The target was the pyrimidine/purine nucleoside phosphorylase of Shewanella baltica, and the binder was a 120-residue nanobody.

Target sequence: MSLLEQVSVSKKANIYFDGKVASRSVFFADGSKQTLGVVQPGEYEFSTSQGEIMEVISGRFEVLLPETTTWQEFNEGTQFELAANVSFKIRNTAIAEYCCSYL

Starting nanobody: QLQLVESGGGLVQPGGSLRLSCEASGFSVSSFSMGWYRQAPGKQRELVAYITFGGRTNYADSVKGRFTISRDNAKNTVYLQMNSLRPEDTAIYYCAKAFLINGRLNPAYWGKGTPVTVSS

Computed backbone of the complex, before any changes:
């Protein structure tokens, strides 16, 4: 069981795509932020405003990394980094979860 | 059209220096991690250095302190400054566009390479 300890959690969730993607913001004492997301089956396009590390917490995503044409599979426990101001896509066929760290 | 063009290779004596350049077109070097790899005859291609989109750098132990990777976003170019060259640095050097996946550089596109020979 993986725990985030001694954090502040936003009571209001971040809701995207009519509720198909929902995340909860988590703040650490040093001012850093993560979001914990739950994703219903579907395909979604995201844009970044800062550098991010996305980690798959449960389930599986296929990811179309920025400026690529081939979907790549990311299973539980894997991660990838994204530059600020890029676009990428994710898709999943069953409920999956992520943790995004902001750089 | 996506392209990586390496230049600056050549013949140099041990102890000498070379500066390799990798000019990118069709994408911005500021949006990806960029790496230098090398392949000596009969050996596997190995990572030499990389620079992330955020400017973090990483070096193979065999070149640390002698080689420096840098990036000029305005010229869309990545450099490898190679100092104190040794015969074992002889290889074809390749520039790569890459992603950082699971803490490791994962190349997505390669240049054609530029040969470097360190010999008396």
């Amino acid at each position: 069981m993986s725990l985030l300890e001694q954090v502040s959690v936003s009571k209001k969730a971040n809701i995207y795509f009519d509720g198909k993607v929902a995340s909860r913001s988590v703040f650490f004492a040093d001012g850093s932020k993560q979001t914990l997301g739950v994703v219903q089956p579907g395909e979604y396009e995201f844009s970044t405003s800062q550098g991010e590390i996305m980690e798959v917490i449960s389930g599986r995503f296929e990811v179309l990394l920025p400026e690529t044409t081939t979907w790549q599979e990311f299973n539980e426990g894997t991660q990838f980094e994204l530059a600020a101001n890029v676009s990428f896509k994710i898709r999943n066929t069953a409920i999956a979860e992520y943790c995004c760290s902001y750089l | 059209q996506l392209q990586l063009v390496e230049s600056g290779g050549g013949l140099v004596q041990p102890g000498g220096s070379l500066r390799l350049s990798c000019e990118a077109s069709g994408f911005s070097v500021s949006s990806f991690s960029m790496g230098w790899y090398r392949q000596a005859p009969g050996k596997q291609r190995e990572l030499v250095a990389y620079i992330t989109f955020g400017g973090r750098t990483n070096y193979a132990d065999s070149v640390k302190g002698r080689f420096t990777i840098s990036r000029d976003n305005a010229k869309n170019t990545v450099y490898l400054q190679m100092n104190s060259l040794r015969p074992e640095d002889t290889a074809i050097y390749y520039c790569a566009k890459a992603f950082l996946i699971n803490g490791r550089l994962n190349p997505a596109y390669w240049g054609k390479g530029t040969p470097v020979t360190v010999s008396s």

The site comprised a target strand running from Thr78 to Leu82, nearby Phe74 and Ala83, and the loop from Leu65 to Thr68. The starting nanobody paired its CDR3 backbone with that strand, with CDR1 and CDR2 adding side-chain contacts. Numbering is sequential along each chain, not by an antibody scheme. All structures and binding outcomes here were computed rather than measured.

## Step 1: F53Y+F99L+L100K

In the starting nanobody, Phe53 lay against target Glu81, Leu82 and Ala83, Phe99 covered target Leu65, Pro66 and Thr68, and Leu100 paired its backbone with that of target Glu81. The variant ranked worse, so the start remained the running best. It could not be docked with confidence, and no single replacement could be blamed.

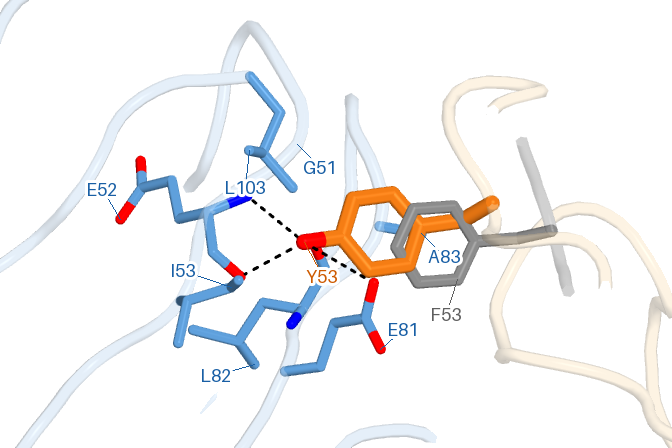
F53Y near target Glu81, Leu82 and Ala83, with the old side chain gray, the new one orange and target residues blue. The close-ups each come from a single predicted structure, whose polar contacts are dashed; some don't hold up in repeat predictions, and the text doesn't count them.

## Step 2: R56L+K97R+L100V

Binder Arg56 formed a salt bridge with target Glu81, against which Leu100 also rested, while Lys97 only grazed target Glu67. The combination was predicted to be beneficial and became the running best. Leu56 gave up its bridge, but Arg97 gained one with Glu67 and hydrogen-bonded to that residue's backbone. Val100 kept leucine's contacts. Arginine's broad guanidinium group may have secured the acidic loop, and valine may have suited the strand pairing, but this step could not separate them.

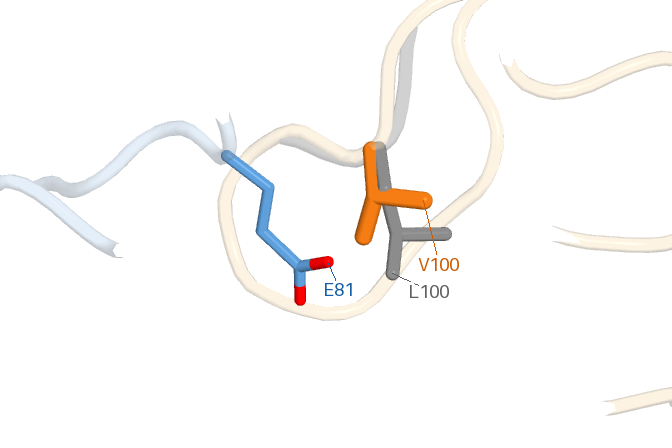
L100V beside target Glu81.

## Step 3: S31Y+F32Y+V100L

In CDR1, Ser31 brushed target Ala83 and Val86, and Phe32 leaned on target Glu67, while Val100 in CDR3 paired with target Glu81. This variant was expected to be a much weaker binder. No reliable pose emerged. Every replacement added bulk, so crowding was one possibility.

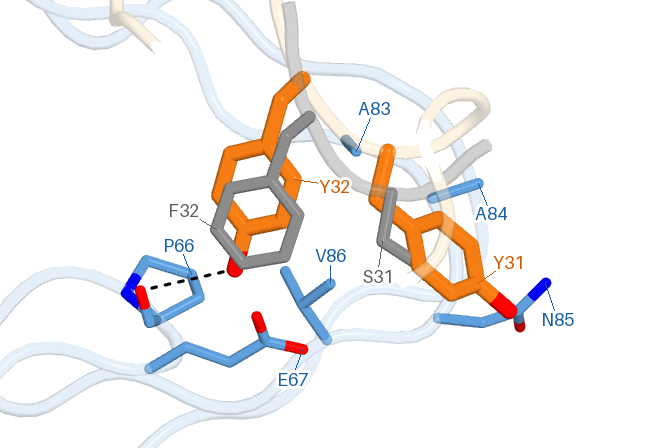
S31Y+F32Y near target Pro66, Glu67, Ala83 and Val86.

## Step 4: S30T+F32I+N102T

Binder Ser30 skimmed target Ala83, and Phe32 met target Glu67. Binder Asn102 sat against target Thr78 and hydrogen-bonded to the backbone of target Gln79 through both main chain and side chain. The set ranked far worse, with no dependable placement. The β-branched threonine at 102 may not have reproduced asparagine's bond, though its effect was not isolated.

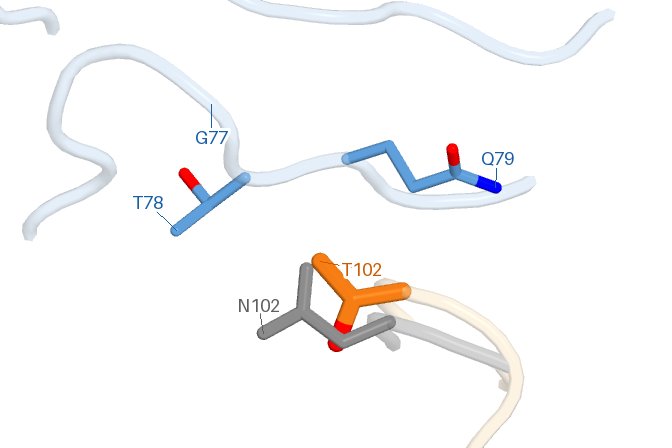
N102T laid onto the earlier pose, by target Gly77, Thr78 and Gln79.

## Step 5: V100L

Binder Val100, which rested on target Glu81 and bonded to its backbone, alone reverted to leucine. The replacement was predicted to be strongly deleterious, and the pose became uncertain. Leucine had made the same contacts in the start, so these did not explain the gap. Valine's preference for extended backbone conformations may have steadied the pairing.

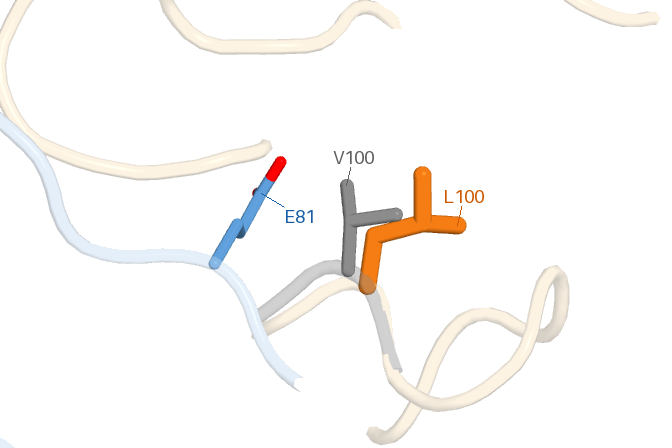
V100L next to target Glu81.

## Step 6: S33T+F99Y+V100L

Binder Ser33 had no lasting contact, whereas Phe99 covered the target loop around Pro66 and Val100 held target Glu81. A much weaker binder was expected, and no convincing complex formed. Leu100 could have sufficed for the loss, leaving the other replacements hard to judge.

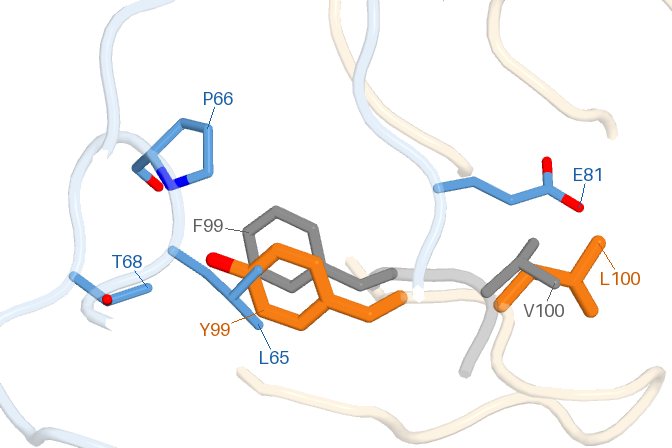
F99Y+V100L laid onto the earlier pose, with target Leu65, Pro66, Thr68 and Glu81.

## Step 7: F32R

The ring of binder Phe32, lying against target Glu67, gave way to arginine. This ranked far worse and left the nanobody without a settled position. A positive charge beside glutamate might have looked attractive, but binder Arg97 already engaged Glu67. A second arginine may have repelled it while sacrificing the ring's packing.

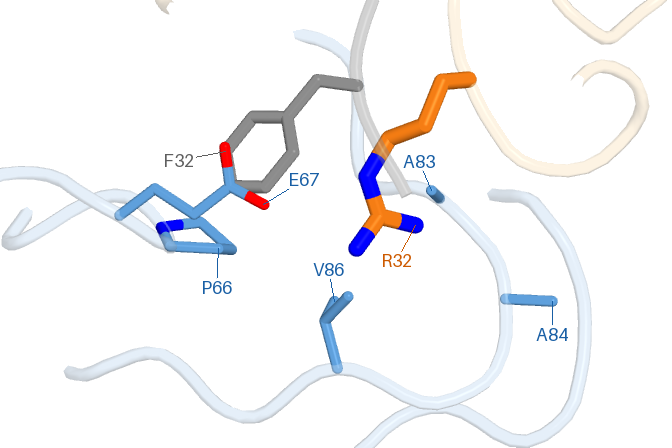
F32R near target Pro66, Glu67 and Ala83.

## Step 8: L56R

Leu56 in CDR2, which made no consistent contact, returned to arginine. The replacement was predicted to be beneficial and was carried into the running best. Arg56 restored the salt bridge to target Glu81, probably supplying the reach and charge that leucine lacked. Step 2 thus seemed to have gained despite R56L.

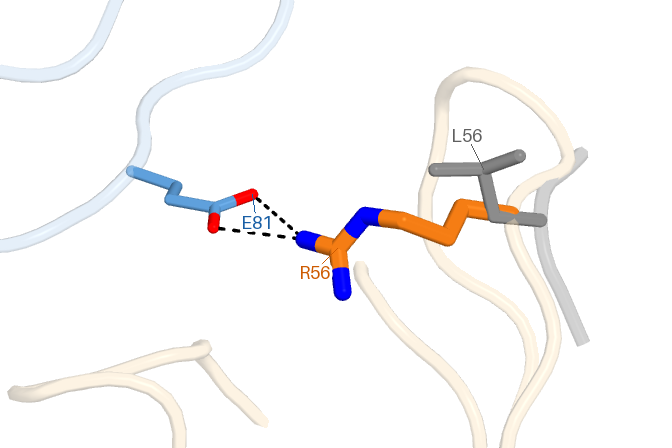
L56R beside target Glu81.

## Step 9: F32N+F53Y+R97Y

Binder Phe32 and Arg97 both engaged target Glu67, and Phe53 lay on target Glu81, Leu82, Ala83 and Leu103. Against the new running best, the variant ranked far worse. Its pose was unreliable. Tyr97 could not form a salt bridge and Asn32 offered no ring, which plausibly loosened the hold on the loop, though Tyr53 may also have contributed.

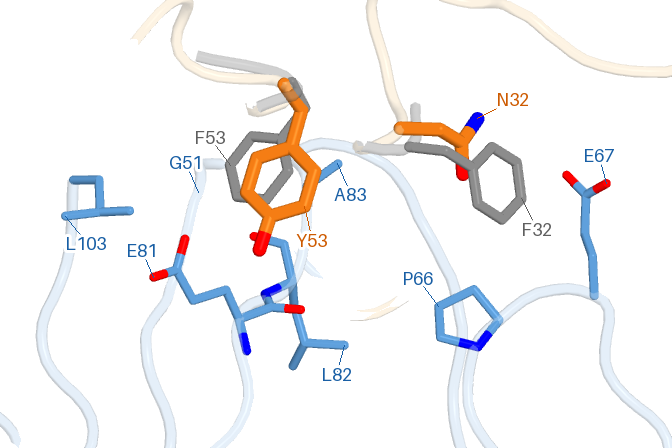
F53Y+F32N laid onto the earlier pose, near target Glu67, Glu81, Leu82 and Ala83.

## Step 10: F53W+F99L+N102V

Binder Phe53 occupied the patch around target Leu82, Phe99 covered the target loop, and Asn102 bonded to target Gln79. Together the replacements were predicted to be highly deleterious, and no trustworthy arrangement resulted. Valine cannot hydrogen-bond through its side chain, and reshaping either aromatic contact may have added to the cost.

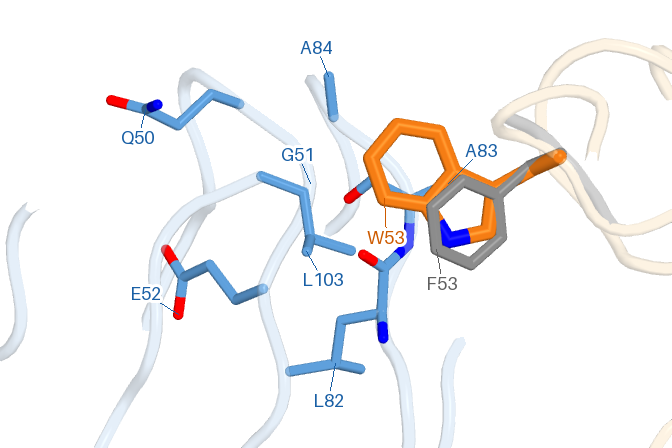
F53W laid onto the earlier pose, among target Gly51, Leu82, Ala83 and Leu103.

## Step 11: G26Y+F32Y+F53M

Binder Gly26 just reached target Glu67, Phe32 pressed on it, and Phe53 sat by target Leu82. The result was expected to bind much more weakly. With its placement unresolved, I could not tell whether the added bulk in CDR1 or the lost ring in CDR2 mattered more.

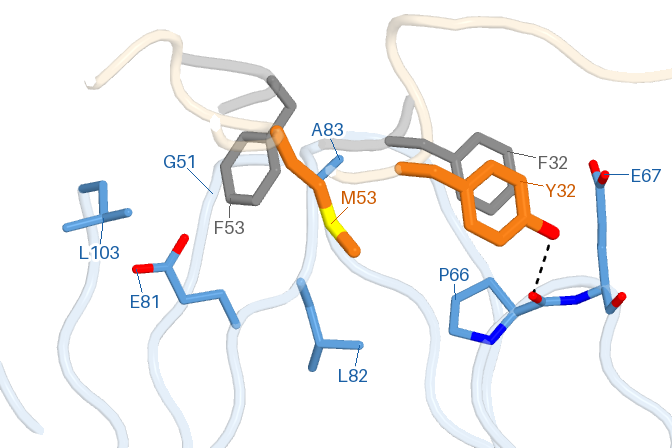
F53M+F32Y with target Glu67, Glu81, Leu82 and Ala83.

## Step 12: S30Y+T52H+F53A

Binder Ser30 lightly touched target Ala83, Thr52 had no regular partner, and Phe53 spanned target Glu81 to Ala83 and Leu103. This variant ranked far worse, although it retained a pose. His52 gained a hydrogen bond to Glu81, Tyr30 still only brushed Ala83, and Ala53 reached Ala83 alone. The new bond apparently did not repay the lost packing.

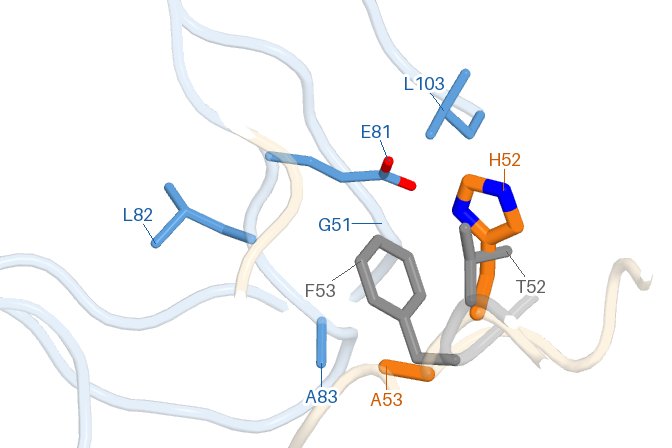
F53A+T52H near target Glu81, Leu82, Ala83 and Leu103.

## Step 13: S31Y+F99Y+V100L

Binder Ser31 lay at the fringe by target Ala83 and Val86, with Phe99 on the target loop and Val100 on the target strand. The prediction was strongly deleterious, with no clear docking. As in step 6, Leu100 obscured whether position 99 could accept a hydroxyl.

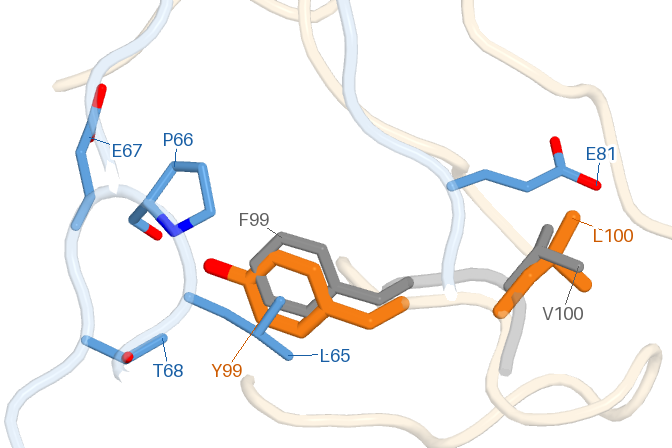
F99Y+V100L laid onto the earlier pose, beside target Leu65 to Thr68 and Glu81.

## Step 14: I101H

Ile101 in CDR3, which nestled against target Phe74, became histidine. The variant was expected to be a far weaker binder and could not be placed reliably. A polar imidazole was probably a poor substitute for a branched hydrocarbon on this aromatic surface.

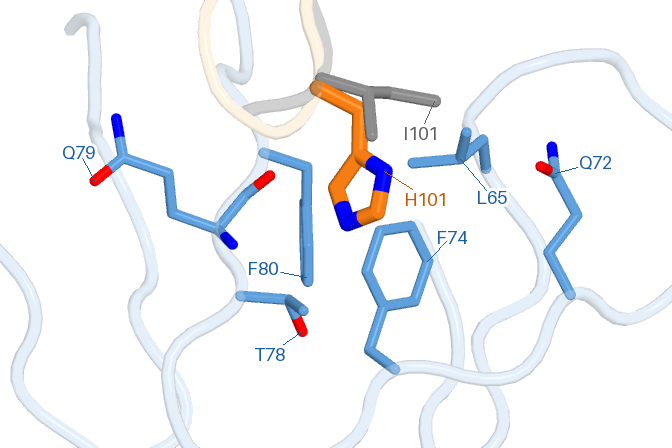
I101H laid onto the earlier pose, near target Leu65, Phe74 and Phe80.

## Step 15: S31R+F32Y+V100L

Binder Ser31 grazed target Ala83 and Val86, while Phe32 and Val100 contacted target Glu67 and Glu81, respectively. The trio ranked far worse and yielded no credible pose. Arginine at 31 did not rescue the pair it shared with step 3, and Leu100 again offered a sufficient explanation.

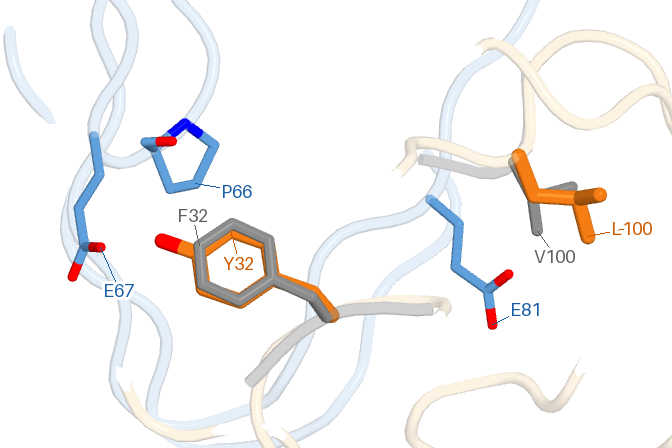
V100L+F32Y with target Pro66, Glu67 and Glu81.

## Step 16: F53I

Isoleucine replaced binder Phe53, whose ring covered target Glu81, Leu82, Ala83 and Leu103. This was predicted to be severely deleterious, and the complex was poorly defined. Hydrophobicity alone seemed insufficient, and the patch probably needed the ring's reach and flat face.

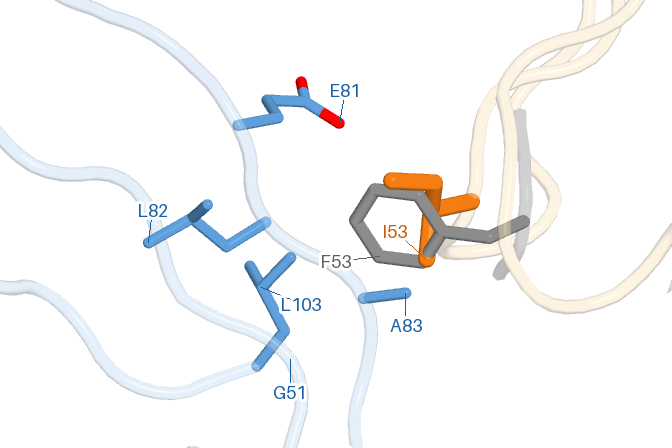
F53I among target Gly51, Glu81, Leu82, Ala83 and Leu103.

## Step 17: G54N

Gly54 in CDR2 had no persistent contact with the target. With asparagine there, the design ranked better and became the running best. Asn54 only brushed target Leu103, but neighbouring Phe53 now also lay against target Gly51. The benefit may have been indirect, through a loop adjustment that seated the ring more fully.

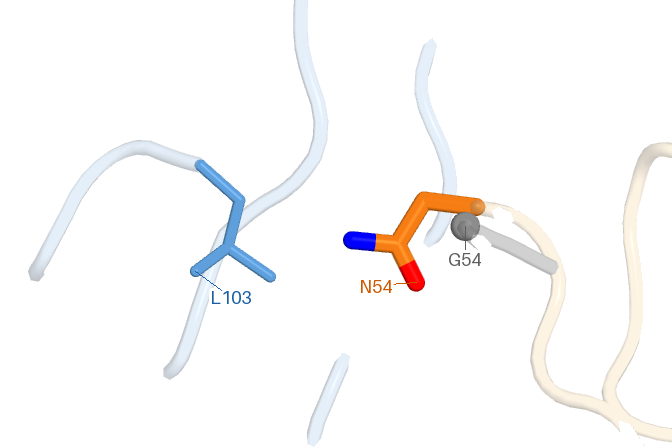
G54N beside target Leu103.

## Step 18: F32Y+S33T+V100L

Binder Phe32 rested on target Glu67, Ser33 had no stable partner, and Val100 paired with target Glu81. A much weaker binder was expected from these replacements. Tyr32 hydrogen-bonded to Glu67 instead of packing against it, Thr33 stayed unengaged, and Leu100 kept valine's contacts. These modest differences hardly explained so large a loss, though it agreed with step 5.

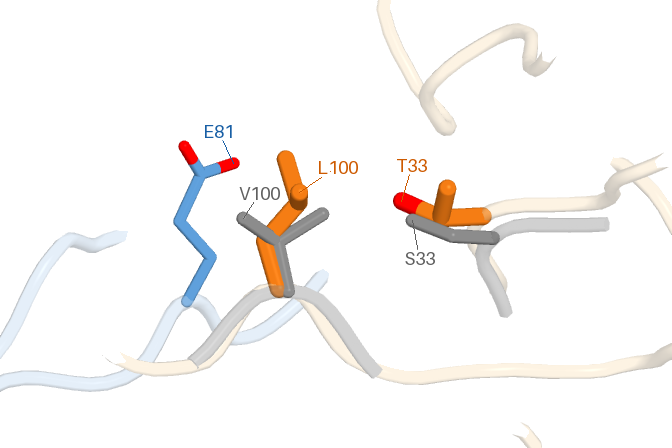
V100L+S33T with target Glu81.

## The overall best and what the target favored

The design from step 17 was the overall best. It differed from the start by G54N+K97R+L100V, ranked far better, and had a confidently predicted interface.

Final nanobody: QLQLVESGGGLVQPGGSLRLSCEASGFSVSSFSMGWYRQAPGKQRELVAYITFNGRTNYADSVKGRFTISRDNAKNTVYLQMNSLRPEDTAIYYCARAFVINGRLNPAYWGKGTPVTVSS

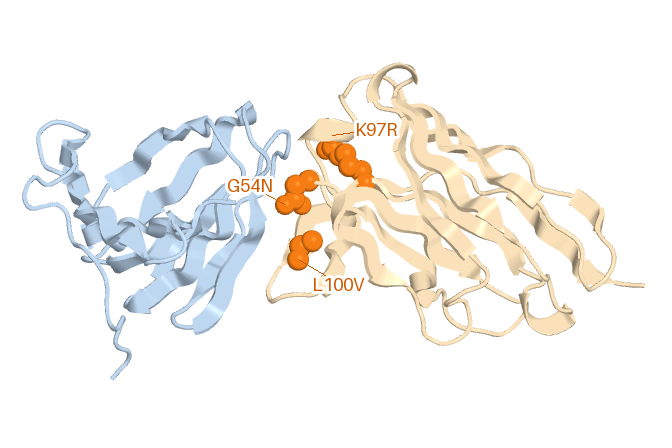
The whole final complex, with the target pale blue, the binder pale orange and side chains that differ from the start as orange spheres.

The predictions favored a CDR3 that paired with the target strand, with β-branched Val100 opposite target Glu81 and the amide-bearing Asn102 opposite target Gln79. Around it they favored hydrophobic packing: Ile101 on target Phe74, Phe99 and Phe32 on the Leu65 to Thr68 loop, and Phe53 on the patch around target Leu82, helped by Asn54. Binder arginines at 56 and 97 met the charges of target Glu81 and Glu67.

The clearest things to avoid, each tested alone, were leucine at binder positions 100 or 56, arginine at 32, histidine at 101 and isoleucine at 53. Preferences at 97, 99 and 102 were less certain, because those positions changed only in combination. Tyrosine in place of an interface phenylalanine appeared only in variants that ranked worse, but it too was never tested alone.